The site on this putative thioesterase from Beggiatoa posed a mixed chemical problem. Its strands carried greasy valine and leucine side chains alongside serines and lysines, while its loops added charged, aromatic and backbone groups. A binder had to cover the nonpolar surface while compensating any polar groups it cut off from water.

Target sequence: MTETPKKLLYRYSFPIRWSDMDALGHVNNSRYFTFMEQARIEWLDSLGMKLEGEEGPVLVKAECNYLLPIVYPATITVDTYVGKTGRSSVPFIHEIYDSQQPTKIYAQGHVVMVWVNYHMGKSLPLPDLWRQHFDA

Starting nanobody (VHH) sequence: QVQLQESGGGLVQAGGSLRLSCAASGSIADAFALGWYRQAPGKEREFVAAIFSLGQTAYADSVKGRFTISRDNAKNTVYLQMNSLKPEDTAVYYCAVNLDPDDPHLYWGQGTQVTVSS

All structures and binding effects here were computed, and would need testing at the bench. Residues were numbered sequentially along each chain, without an antibody numbering scheme, and every swap was made in the binder.

## Step 1: Phe52 to Tyr

Swapping Phe52 to Tyr in CDR2 neither raised nor lowered predicted affinity relative to the starting design. The phenylalanine lay against target Val58, Val116 and Gly121, and the tyrosine kept all but Val116. Its added hydroxyl found no hydrogen-bond partner on the target, and the starting design remained the running best.

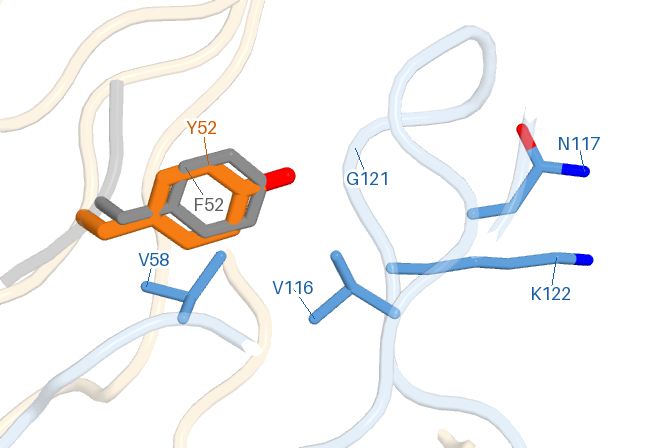
Phe52 to Tyr, with the old side chain in gray, the new one in orange, and target Val58, Val116, Asn117, Gly121 and Lys122 in blue. Throughout, dashed lines are the polar contacts of just the one model drawn; the text goes by what most predictions agree on, which may be fewer bonds.

## Step 2: Pro101 to Thr

According to the structural model, Pro101 to Thr in CDR3 decreased binding. Both residues rested on target Val114, but the backbone hydrogen bonds to target Ser88 and Ser123 disappeared. Proline restricts the backbone, so it may have held the loop in the shape those bonds required. Pro101 was kept.

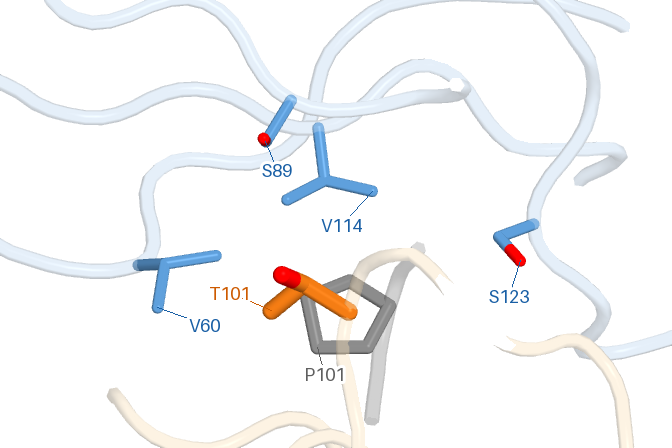
Pro101 to Thr, with target Val60, Ser89, Val114 and Ser123.

## Step 3: Ser53 to Ala

In silico, the affinity of the Ser53 to Ala variant was on par with the running best. This CDR2 serine only grazed target Val60, whereas alanine settled against it. A methyl group suits a valine neighbor, but the contact was apparently too small to matter, and serine stayed.

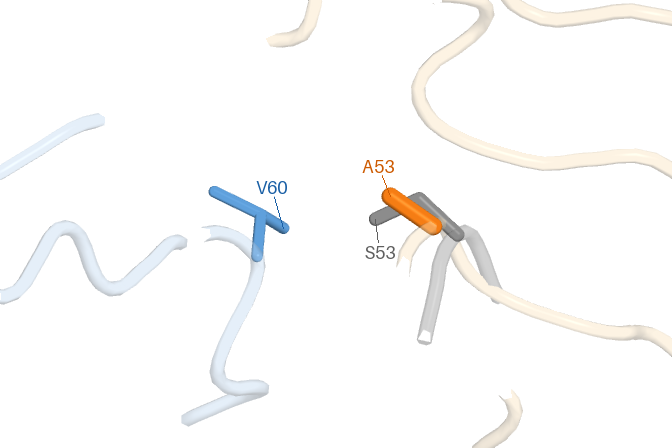
Ser53 to Ala, beside target Val60.

## Step 4: Asp102 to Asn

Asp102 to Asn in CDR3 was predicted to be affinity-reducing and was dropped. The aspartate sat against target Gly86 and hydrogen-bonded to the backbone of Arg87, Ser88 and Ser89, as well as to the Ser89 side chain. Asparagine made the same contacts, so these did not explain the loss. A negative charge may simply have suited the loop's backbone NH groups and nearby arginine better than a neutral amide did.

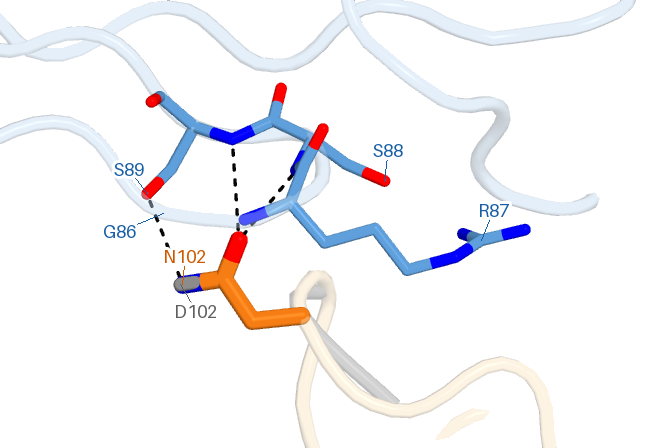
Asp102 to Asn, with target Gly86, Arg87, Ser88 and Ser89.

## Step 5: Leu106 to Asp

With Leu106 swapped to Asp in CDR3, predicted affinity rose above the running best. The leucine had no stable contact with the target, while the aspartate formed a salt bridge with target Lys122. The gain probably came from giving that positive charge a partner, and this variant became the running best.

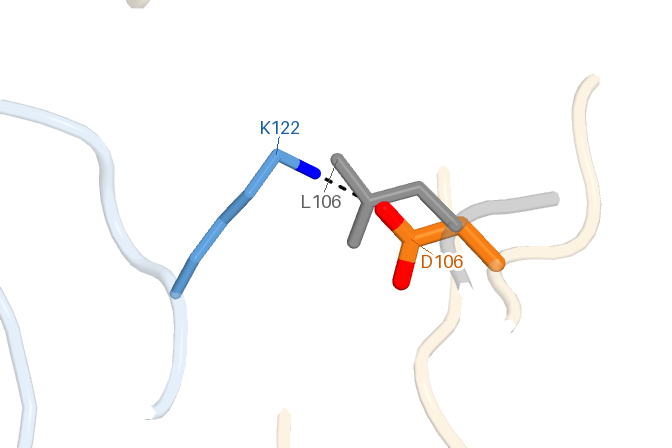
Leu106 to Asp, beside target Lys122.

## Step 6: Ser53 to Arg

In the model, Ser53 to Arg left binding essentially unaffected. Serine brushed target Leu59 and Val60, and arginine leaned more fully on Val60 but made no salt bridge. The swap was not carried forward.

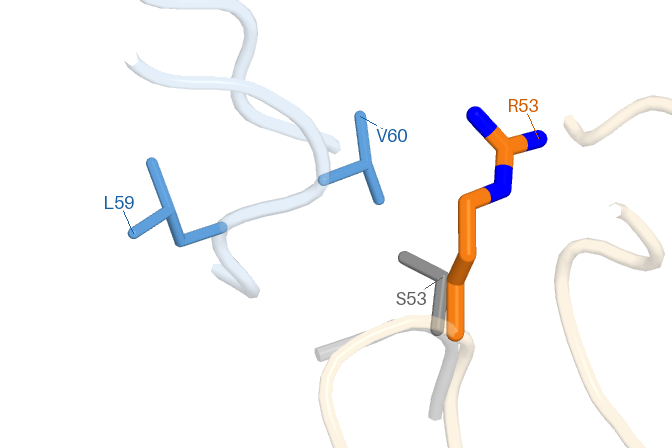
Ser53 to Arg, with target Leu59 and Val60.

## Step 7: Leu54 to Tyr and Asp102 to Thr

The computed affinity of the variant combining Leu54 to Tyr with Asp102 to Thr fell far below the running best. Leu54 in CDR2 had covered target Leu59 and Val60, and Asp102 had gripped the target loop from Gly86 to Ser89. The variant could not be placed reliably on the target, so its contacts were unknown. This step alone could not divide the blame, and both swaps were discarded.

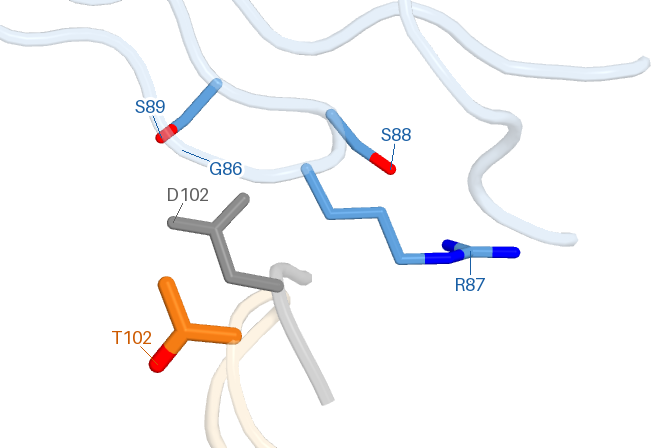
Asp102 to Thr, with the variant laid onto the earlier design's pose beside target Gly86 to Ser89.

## Step 8: Ala33 to Met

Ala33 to Met in CDR1 was modelled as affinity-neutral. Alanine made no lasting target contact, and the longer methionine only just reached target Gly121. Binder Phe32 also picked up a contact with target Ser123, but these additions seemed to count for little, and the running best stood.

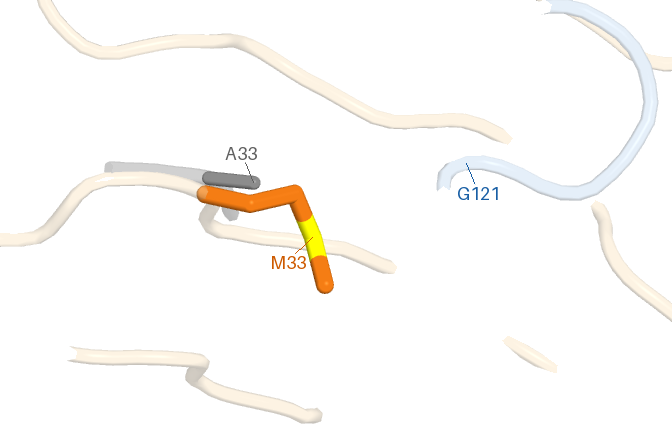
Ala33 to Met, near target Gly121.

## Step 9: Ala31 to Ile and Ser53 to Arg

Taken together, Ala31 to Ile and Ser53 to Arg lowered predicted affinity. Position 31 in CDR1 had no steady hold on the target with either residue, Arg53 merely skimmed target Val60, and binder Phe32 gained contact with target Ser123. Since Ser53 to Arg alone had been neutral, the isoleucine or the pairing was the likely cause, though the contacts did not show why. Neither swap was kept.

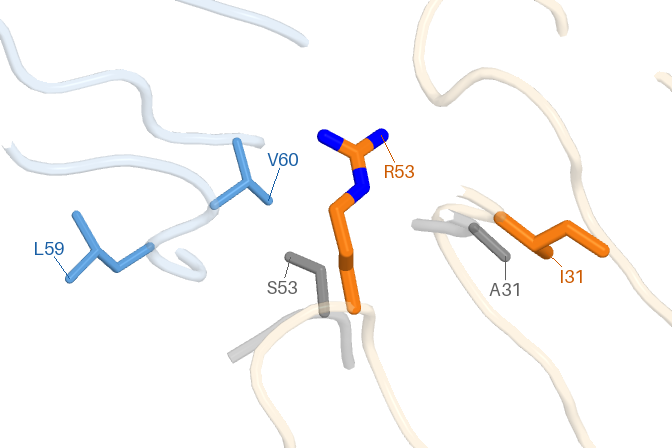
Ser53 to Arg and Ala31 to Ile, with target Leu59 and Val60.

## Step 10: Ala33 to Gln and Phe52 to Leu

According to the structural model, Ala33 to Gln with Phe52 to Leu increased binding. Gln33 hydrogen-bonded to the backbone of target Met120, which alanine had not reached. Leu52 kept the contact with target Gly121 but gave up Val58 and Val116.

The neighbors shifted too. Binder Phe32 gained target Ser123, while framework Tyr37 lost its bond to the target Met120 backbone, framework Phe47 lost target Gly121, and binder Ala58 lost target Tyr118. The smaller leucine may have made room for glutamine to take over from Tyr37, but neither swap was tested alone. Both joined Asp106 in the running best.

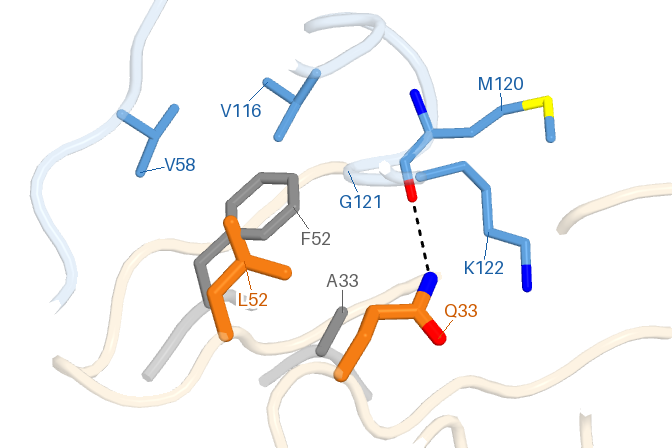
Phe52 to Leu and Ala33 to Gln, with target Val58, Val116, Met120, Gly121 and Lys122.

## Step 11: Ala58 to Thr

In silico, the Ala58 to Thr variant roughly matched the running best in affinity. This CDR2 alanine now rested on target Met120. Threonine kept that contact and added packing and a backbone hydrogen bond with target His119. The new bond may only have repaid the cost of taking its partners out of water, and alanine stayed.

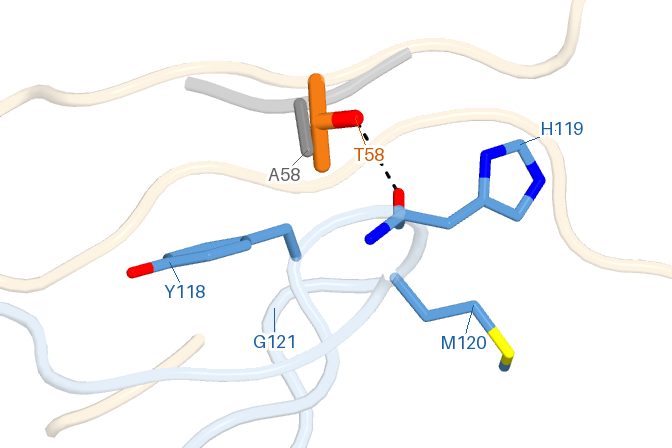
Ala58 to Thr, with target Tyr118, His119, Met120 and Gly121.

## Step 12: Asp102 to Thr

On its own, Asp102 to Thr was predicted to be strongly affinity-reducing and was rejected. Again, no dependable binding arrangement emerged. Threonine is neutral and branches close to the backbone, so it probably could not reproduce the carboxylate's hydrogen bonds to target Arg87, Ser88 and Ser89. This swap could account for the large loss in step 7, leaving the effect of Leu54 to Tyr unknown.

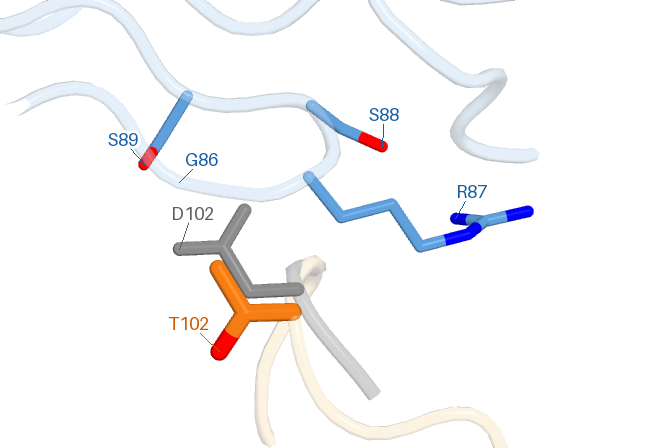
Asp102 to Thr, with the variant superimposed on the earlier design's pose next to target Gly86 to Ser89.

## Step 13: Phe32 to Tyr and Asp106 to Tyr

Swapping Phe32 to Tyr and Asp106 to Tyr moved predicted affinity neither up nor down. In CDR1, Tyr32 kept target Val60, Val114 and Ser123, lost Val116, and hydrogen-bonded to the Gly121 backbone. Tyr106 traded the salt bridge for a glancing contact with target Lys122. Binder Gln33 and Ser53 gained bonds to the backbone of target Gly121 and Val60, respectively. Gains and losses may have cancelled, and the pair was not adopted.

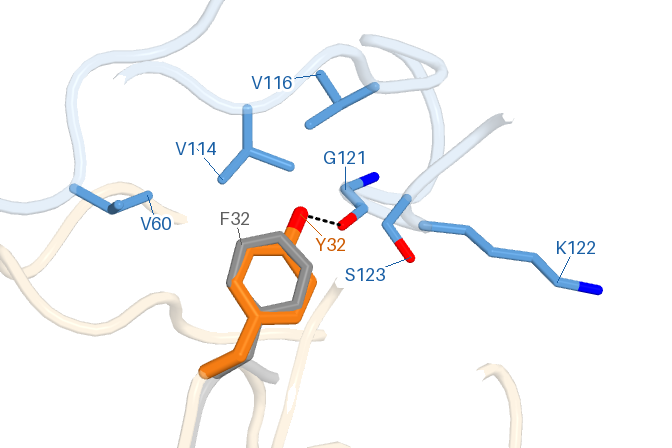
Phe32 to Tyr, with target Val60, Val114, Val116, Gly121, Lys122 and Ser123.

## Step 14: Tyr59 to Lys and Asn98 to Trp

In the model, Tyr59 to Lys with Asn98 to Trp weakened binding. Position 59 in CDR2 only grazed target His119 either way. In CDR3, Asn98 had brushed target Ser123, whereas tryptophan lay against Lys122. Binder Gln33 and Ser53 gained the same bonds as in step 13, but binder Pro104 lost its contact with target Arg87. The bulky ring may have displaced CDR3, although the lysine could not be ruled out, and both swaps were dropped.

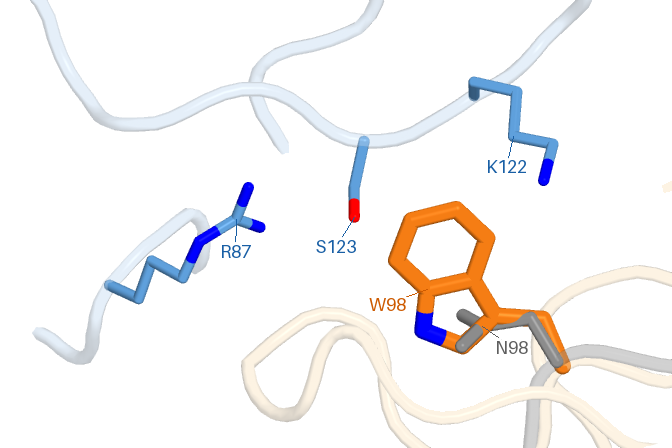
Asn98 to Trp, with target Arg87, Lys122 and Ser123.

## Step 15: Phe32 to Trp and Ser53 to Phe

Computed affinity declined for the variant carrying Phe32 to Trp and Ser53 to Phe. Trp32 still covered target Val60, Val114 and Val116, and exchanged the Ser123 contact for a bond to the Gly121 backbone. Phe53 pressed on target Val60, which serine had scarcely reached. Meanwhile binder Leu54 came off target Leu59 and Val60, and binder Gln56 lost its bond to the target Leu59 backbone. One or both larger rings probably crowded CDR2 away from that strand, and neither was kept.

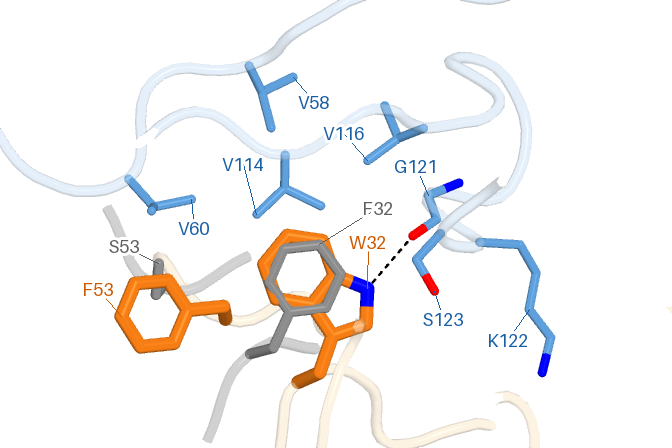
Phe32 to Trp and Ser53 to Phe, with target residues including Val60, Val114, Val116 and Gly121.

## The resulting design

The best design overall came from step 10 and carried Ala33 to Gln, Phe52 to Leu and Leu106 to Asp. It was predicted to bind far better than the start, with moderate confidence in the modelled interface.

Final sequence: QVQLQESGGGLVQAGGSLRLSCAASGSIADAFQLGWYRQAPGKEREFVAAILSLGQTAYADSVKGRFTISRDNAKNTVYLQMNSLKPEDTAVYYCAVNLDPDDPHDYWGQGTQVTVSS

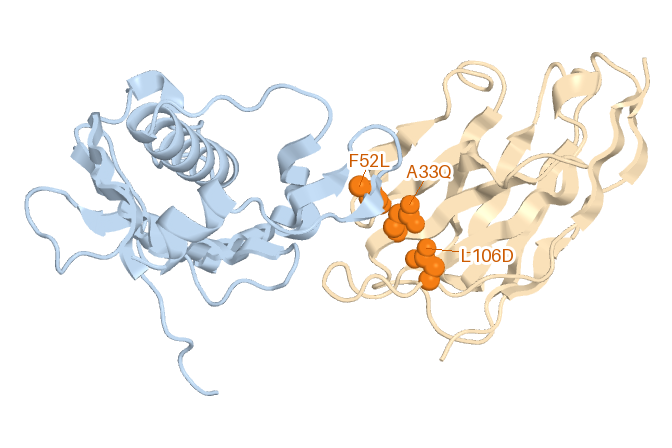
The whole final complex, with the target in pale blue, the binder in pale orange, and side chains that differ from the start as orange spheres.

## What the predictions favored

The clearest preference was for aspartate at binder position 102, facing the target backbone from Arg87 to Ser89, with proline beside it at 101. The predictions also favored aspartate at 106, opposite target Lys122, and the binder pair Gln33 and Leu52, against target Met120 and Gly121. Nonpolar cover came from binder Phe32 on target Val60, Val114 and Val116, binder Leu54 on target Leu59 and Val60, and binder Phe47 on target His119 and Met120, though none of these three was varied alone.

The predictions argued against asparagine and especially threonine at binder position 102, and against threonine at 101. Added bulk at 31, at 98, or at 32 and 53 together also looked best avoided, on the weaker evidence of paired swaps. Extra contact at 53 or 58 brought no predicted benefit by itself.